The target is acetyl-CoA acetyltransferase from Bacillales.

Target sequence: MGIQAGMQQRVLYQADNQYVQNLKSVRHHLHNVCRQHVNQLVQVQTMDGQIVTGRILGCDRGLFYLGVQQHGGQRAFFGSSDEAILTLVLYELLVITLLYT

Starting nanobody sequence: QVQLVESGGGMVQPGGSLRLSCAASGFTFEDYIMAWVRRAPGKGPEWVSTIIANLGITYYADSVKGRFTISRDNAKNTLYLQMNSLKPEDTALYYCARGHEYTVRPHGVDYEYWGQGTQVTVSS

This is the structural model for those sequences.
């Protein structure tokens, strides 16, 4: 089904309603996880098989922010932390595991 | 095409204040980590401040902590730097910078896109 306005519009893609509802539910759940576990150390597993350990900085819309320590041959500079900010796509997260420390 | 246009620089006496603005276009502004970097005469780039999206998480160089405040208005695609208690050593060309898509080191100068800069001069 397409909707045309006076600007000559053509719908190229429209997501299935069930798919949209599932995404909204996942987003809501993950935002709650972010709010409840800010600054806590987690291990995150993504859809493409990446496994990353870091502290939760927060979620904003469809993005997940993780503070990750950099130890692979890089050194901290004056007045800086050894932490990088990794931006992940929220819907690509499969597992978030709280690491007790 | 990514564009970052800084404004708000000028000449000011020590102790004065300025507010810098950076108008962003050509990308989804609110998805990106943004920063201010400055270049003083005869020096390389020096990181000033970084802000993560709309999370209220900010980072500052020690030399500006307590005096400068970074903020952003995602509805207006604009990044700000409020500079108070300005000192002669704050004299520099100030650049708006956009972080890389996935990884940003907030204390560094490795940013993907840069504006042309706006000059701030603090002198008697």
């Amino acid at each position: 089904m397409g909707i045309q306005a006076g600007m000559q519009q053509r719908v190229l893609y429209q997501a299935d309603n069930q798919y949209v509802q599932n995404l909204k539910s996942v987003r809501h759940h993950l935002h709650n996880v972010c709010r409840q576990h800010v600054n806590q150390l987690v291990q995150v597993q993504t859809m493409d098989g990446q496994i990353v350990t870091g502290r939760i900085l927060g979620c904003d819309r469809g993005l997940f922010y993780l503070g990750v320590q950099q130890h692979g041959g890089q050194r901290a500079f004056f007045g800086s932390s050894d932490e990088a900010i990794l931006t992940l796509v929220l819907y690509e997260l499969l597992v978030i595991t709280l690491l007790y420390t | 095409q990514v564009q970052l246009v800084e404004s708000g620089g000028g000449m000011v006496q020590p102790g004065g204040s300025l507010r810098l603005s950076c108008a962003a276009s050509g990308f989804t502004f609110e998805d990106y980590i943004m920063a201010w970097v400055r270049r003083a005469p005869g020096k390389g780039p020096e990181w000033v401040s970084t802000i993560i999206a709309n999370l209220g998480i900010t980072y500052y160089a020690d030399s500006v902590k307590g005096r400068f405040t970074i903020s952003r208005d995602n509805a207006k695609n604009t990044l700000y730097l409020q500079m108070n208690s300005l000192k002669p050593e704050d004299t520099a060309l100030y650049y708006c910078a956009r972080g890389h898509e996935y990884t940003v080191r907030p204390h560094g100068v490795d940013y993907e896109y840069w504006g042309q800069g706006t000059q701030v001069t603090v002198s008697s």

Every complex described here is a computed model, and every binding outcome is a prediction drawn from it rather than a measurement.

Is the R105->K variant (numbering runs sequentially along each chain) predicted to be a stronger binder than the starting nanobody? No, far weaker. In the binder's CDR3, R105 lies against the target's Q70 and hydrogen-bonds to it, whereas the lysine variant cannot be placed reliably on the target. Lysine keeps the positive charge, so arginine's reach or its flat, hydrogen-bonding tip may be what matters. The starting design remains the template, the best design so far and the one to which mutations are added.

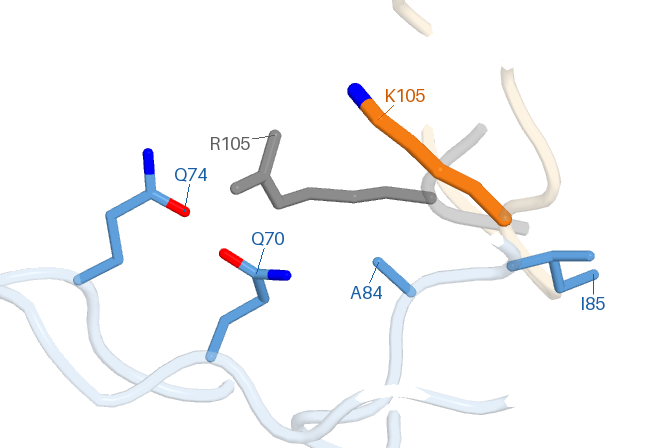
R105->K laid onto the template's pose, with the old side chain in gray, the new one in orange and target residues Q70, Q74, A84 and I85 in blue. These views use one predicted model apiece and draw its polar contacts as dashes; the description keeps to bonds found in a majority of the models.

Does the E30->R variant lose or gain predicted affinity relative to the template? Neither, to any clear extent. In CDR1, E30 rests on the target's R61, forming a salt bridge and a backbone hydrogen bond with it. Arginine bridges to the target's D60 instead, but still lies against R61, now a like charge. The new attraction plausibly just offsets these costs, and the template is unchanged.

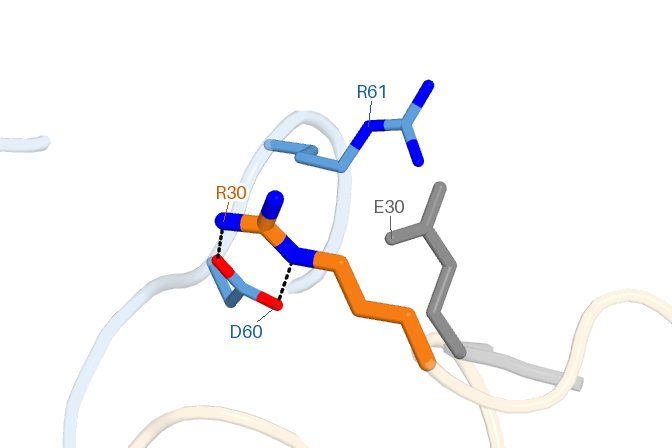
E30->R beside target residues D60 and R61.

How would you characterise the impact of V104->W on the modelled bound state? It is greatly destabilised. V104 in CDR3 forms a backbone-to-backbone hydrogen bond with I85, on a target strand. With tryptophan, no dependable binding arrangement emerges. Such pairing brings two chains close together, and the bulky indole probably does not fit. The template keeps valine.

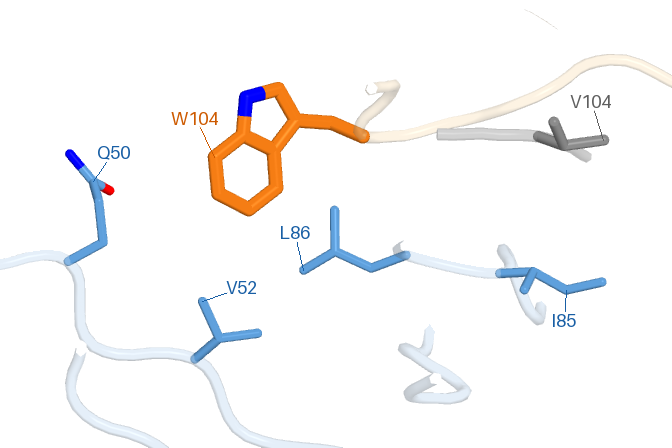
V104->W laid onto the template's pose, with target residues Q50, V52, I85 and L86.

Does Y102->Q hurt the nanobody's predicted binding? No, it helps. Both residues pair this part of the CDR3 backbone with the backbone of the target's T87, but glutamine also settles against the neighbouring L86. A slimmer, more flexible side chain may lie along this strand more easily than an aromatic ring. This variant becomes the template.

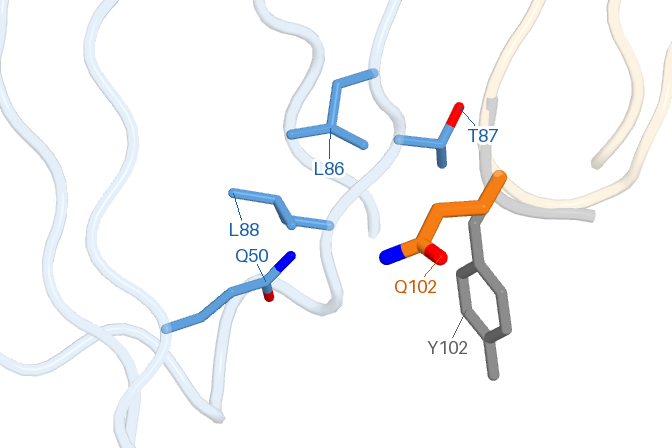
Y102->Q among target residues Q50, L86, T87 and L88.

Is the H107->R variant expected to bind more strongly than the template? Yes, more strongly. At this CDR3 position, histidine and arginine both rest against S81 in a target loop, so the contacts do not explain the gain. A longer, positively charged side chain may simply suit the loop's surroundings. R107 joins Q102 in the template.

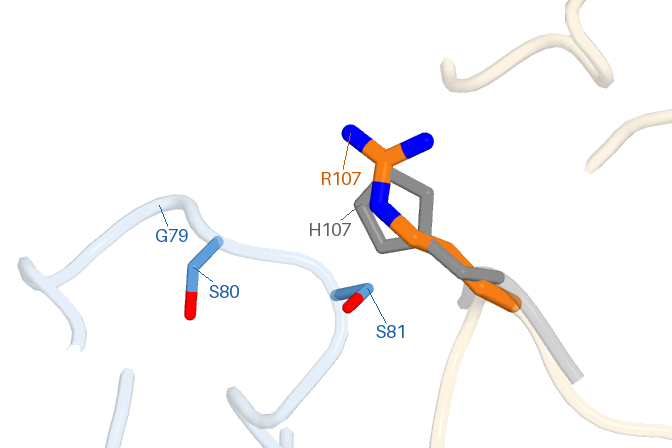
H107->R next to target residues G79, S80 and S81.

Could you tell me whether the I52->H/A53->G variant loses or gains computed affinity? It loses a great deal. In CDR2, I52 sits against the target's Y65 and I85, and the binder's A53 also touches Y65. The variant has no trustworthy pose. Histidine brings polarity to a hydrophobic contact, while glycine removes a methyl group and loosens the backbone. Either could be responsible, and neither is kept.

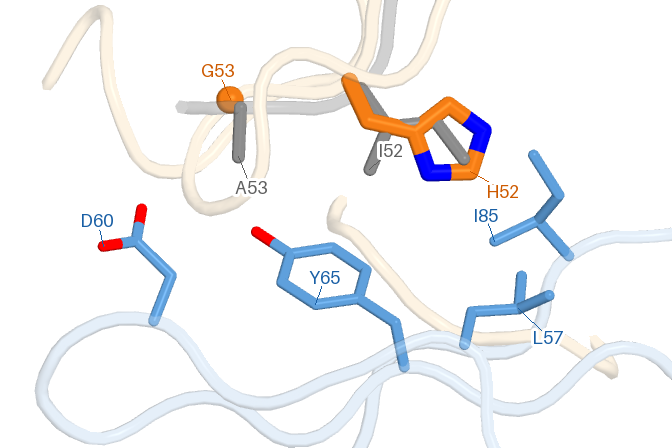
I52->H/A53->G laid onto the template's pose, with target residues L57, D60, Y65 and I85.

What is the impact of L55->F/R105->T on the predicted bound state? It is severely destabilised. The binder's L55, in CDR2, covers the target's G58 and Y65, while R105 in CDR3 hydrogen-bonds to the target's Q70. Once both change, the nanobody's placement is uncertain. Threonine is probably too short to replace arginine, in keeping with the earlier lysine result, but the rigid phenylalanine ring could also contribute. The template stands.

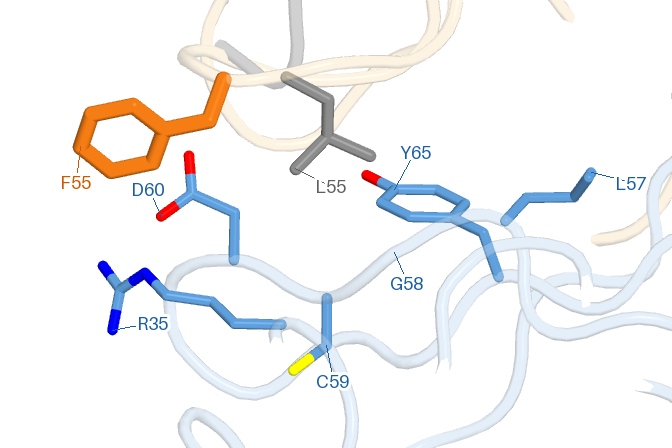
L55->F with target residues R35, L57, G58, C59, D60 and Y65.

Does N54->H hurt binding in the model? Yes, it hurts. N54 in CDR2 only grazes the target's D60, whereas histidine presses against both D60 and R61. The binder's E30 loses its backbone hydrogen bond to R61, although its R105 gains contact with the target's A84. The ring may disturb the charged patch where CDR1 sits, so added contact need not be an advantage. Asparagine stays.

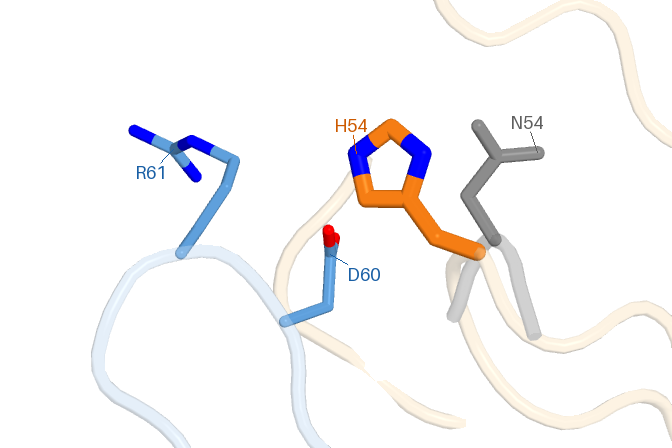
N54->H beside target residues D60 and R61.

Is the Y59->F variant predicted to be a stronger binder than the template? No, weaker. Either ring at this CDR2 position leans on the target's I85, so the contacts leave the difference unexplained. Only a hydroxyl is removed, which suggests that this polar group is useful, perhaps in facing water at the interface's edge. Tyrosine is retained.

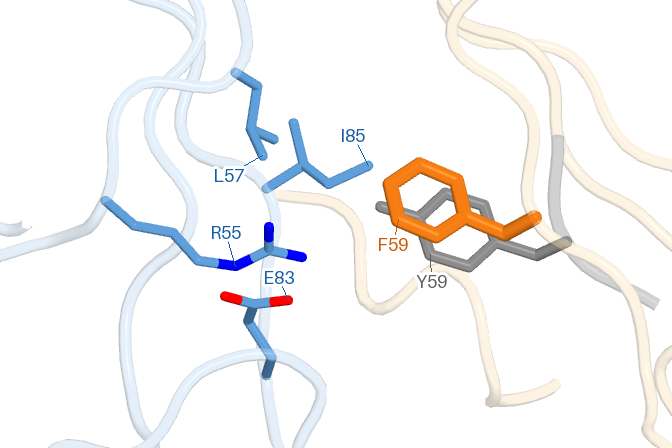
Y59->F with target residues R55, L57, E83 and I85.

Relative to the template, does the I57->Y variant lose or gain modelled affinity? It loses affinity. The binder's I57, in CDR2, makes a hydrophobic contact with the target's L57. Tyrosine preserves the contact and adds a hydrogen bond to that leucine's backbone. The bond apparently does not repay the cost of fitting a larger, more polar ring, and the mutation is dropped.

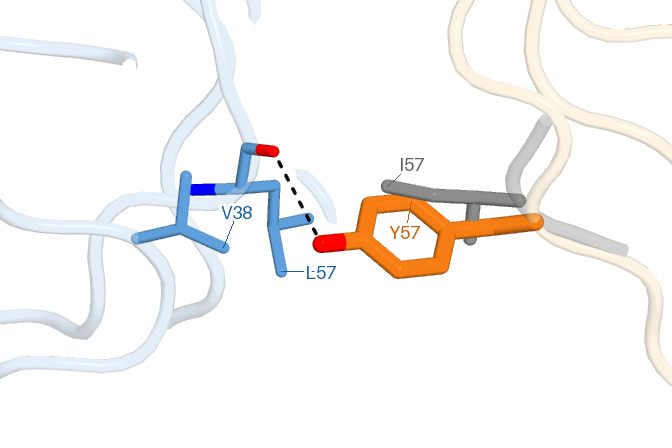
I57->Y near target residues V38 and L57.

How would you describe the effect of E30->R/E101->R on the computed bound state? It is stabilised. As before, the binder's R30 trades a salt bridge with the target's R61 for one with D60, while staying close to R61. In CDR3, E101 skims the target's T87, and R101 skims both T87 and L63. The binder's L55 gains contact with the target's L57, and its D31 comes near the like-charged D60.

Because E30->R alone is about neutral on the starting design, the gain may come from R101 or from the combination, perhaps through a more positive overall charge. No variant isolates E101->R, and its slight contacts do not settle the matter. Both mutations enter the template.

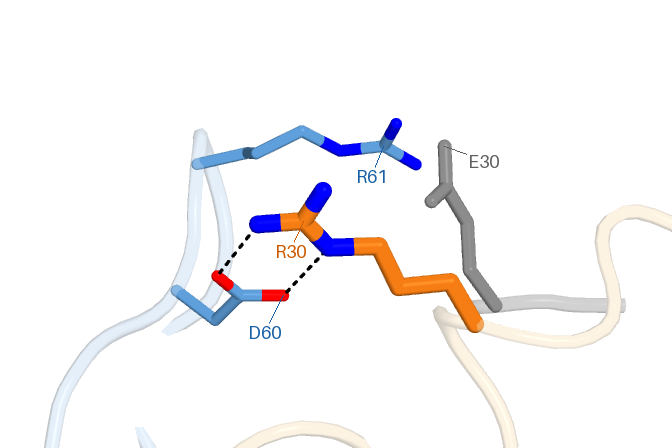
E30->R with target residues D60 and R61.

Is I52->N/N54->L expected to hurt binding? Yes, badly. The template's I52 lies against the target's Y65 and I85, while its N54 hardly reaches the target's D60. The variant finds no convincing pose. A small polar residue at 52 probably gives up hydrophobic packing, and leucine at 54 would put a nonpolar group beside a charge. Their effects cannot be separated, and both are discarded.

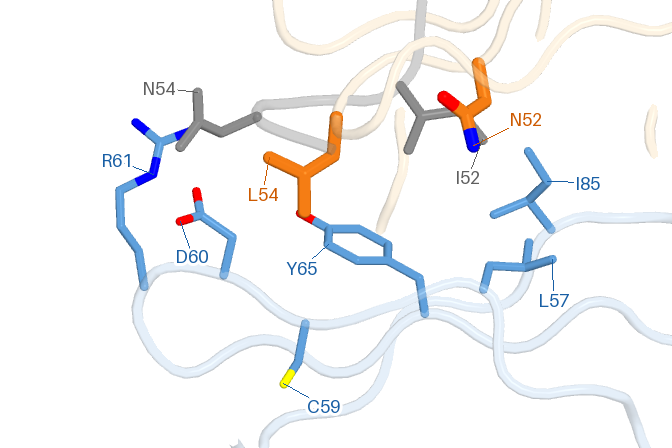
I52->N/N54->L among target residues L57, D60, R61, Y65 and I85.

Is the R107->N variant a stronger binder than the template in the predictions? No, weaker. In this template, R107 brushes the target's G79, S80 and S81, whereas asparagine only grazes its D82. The binder's L55 also loses the target's L57, although D31 in CDR1 is no longer close to the target's D60. The contacts at 107 are faint, but length or positive charge may count near the acidic D82. Arginine stays.

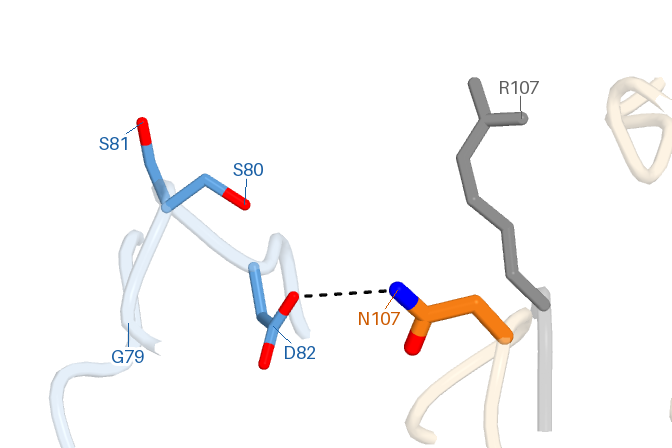
R107->N beside target residues G79, S80, S81 and D82.

Would you expect the R30->W/N54->E variant to lose or gain affinity? It is predicted to lose affinity. Tryptophan still lies against the target's R61 but cannot keep the salt bridge to D60, which the binder's E54 touches as lightly as asparagine does. The binder's L55 loses the target's L57 and Y65, while its A53 and Q102 gain contact with the target's D60 and L86 respectively, and its D31 is no longer near D60. The lost bridge, the new acid beside D60 or the looser L55 could each be to blame. Neither mutation is carried forward.

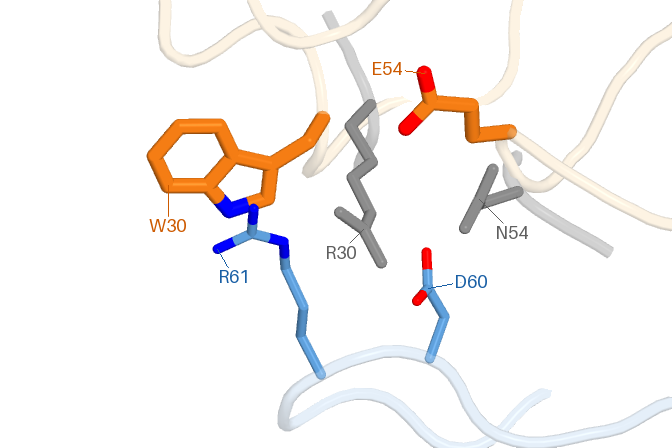
R30->W/N54->E next to target residues D60 and R61.

What does I52->W do to the modelled bound state? It destabilises it greatly. The binder's isoleucine fits against the target's Y65 and I85, while the tryptophan variant cannot be positioned with confidence. Both side chains are hydrophobic, so size and shape are the likely problem in what appears to be a snug space. The template keeps I52.

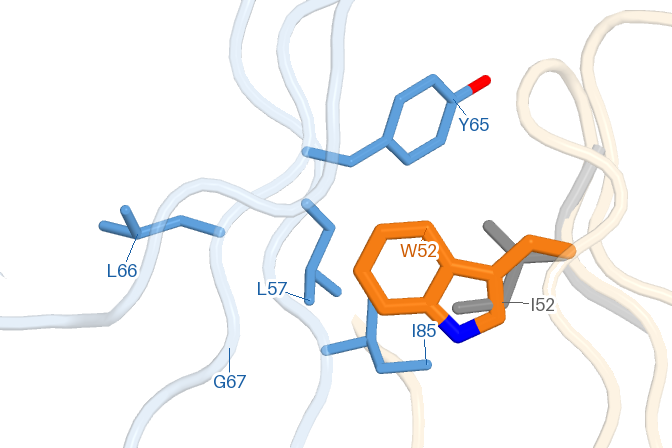
I52->W laid onto the template's pose, with target residues L57, Y65, L66, G67 and I85.

Does R107->K hurt predicted binding? No, it is essentially unchanged. The binder's arginine lightly touches the target's G79, S80 and S81, while lysine rests more fully on S80. Since histidine and asparagine both fare worse than arginine, a long, positive side chain seems to matter more than any particular contact. The template retains R107.

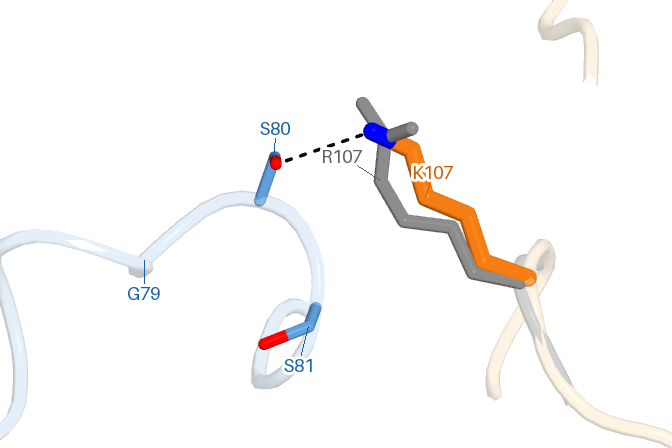
R107->K beside target residues G79, S80 and S81.

The best design of the series carries E30->R/E101->R/Y102->Q/H107->R. It ranks far above the starting nanobody, and its interface is predicted with moderate confidence.

Final sequence: QVQLVESGGGMVQPGGSLRLSCAASGFTFRDYIMAWVRRAPGKGPEWVSTIIANLGITYYADSVKGRFTISRDNAKNTLYLQMNSLKPEDTALYYCARGHRQTVRPRGVDYEYWGQGTQVTVSS

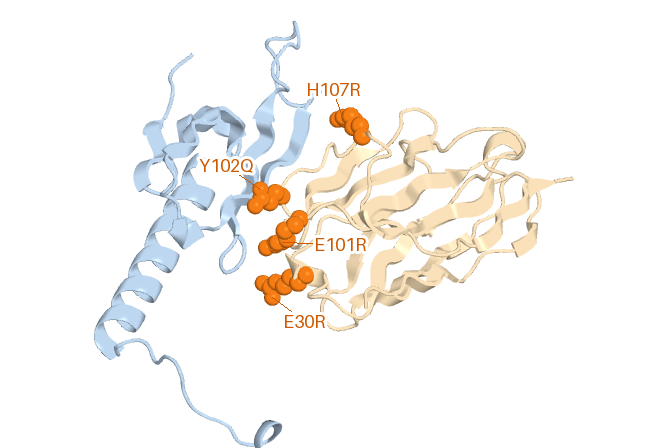
The whole final complex, with the target in pale blue, the binder in pale orange and the side chains that differ from the start as orange spheres.

Against this target, the predictions favor a binder that covers the strand residues L57, Y65 and I85 with compact hydrophobic side chains. The binder's I52 spans Y65 and I85, supported by its I33, A53, L55, I57, Y59 and P106. Isoleucine is preferred to the larger aromatics tried at 52 and 57, and tyrosine to phenylalanine at 59. Alongside this patch, CDR3 pairs its backbone with the target's I85 and T87, doing best with a small valine at 104 and a flexible glutamine at 102.

Around that core, the models favor arginine at binder position 105, against the target's Q70, where even lysine is no substitute. Position 107, by the target's G79 to S81 loop, accepts either arginine or lysine. The binder's R30 and D31 offer opposite charges to the target's D60 and R61, although R30 shows a benefit only in the variant that also introduces R101. The predictions argue against tryptophan at binder positions 52 and 104 and histidine at 54. Less certainly, since the evidence comes from paired mutations, they also argue against polar residues at 52 and against leucine or glutamate in place of N54.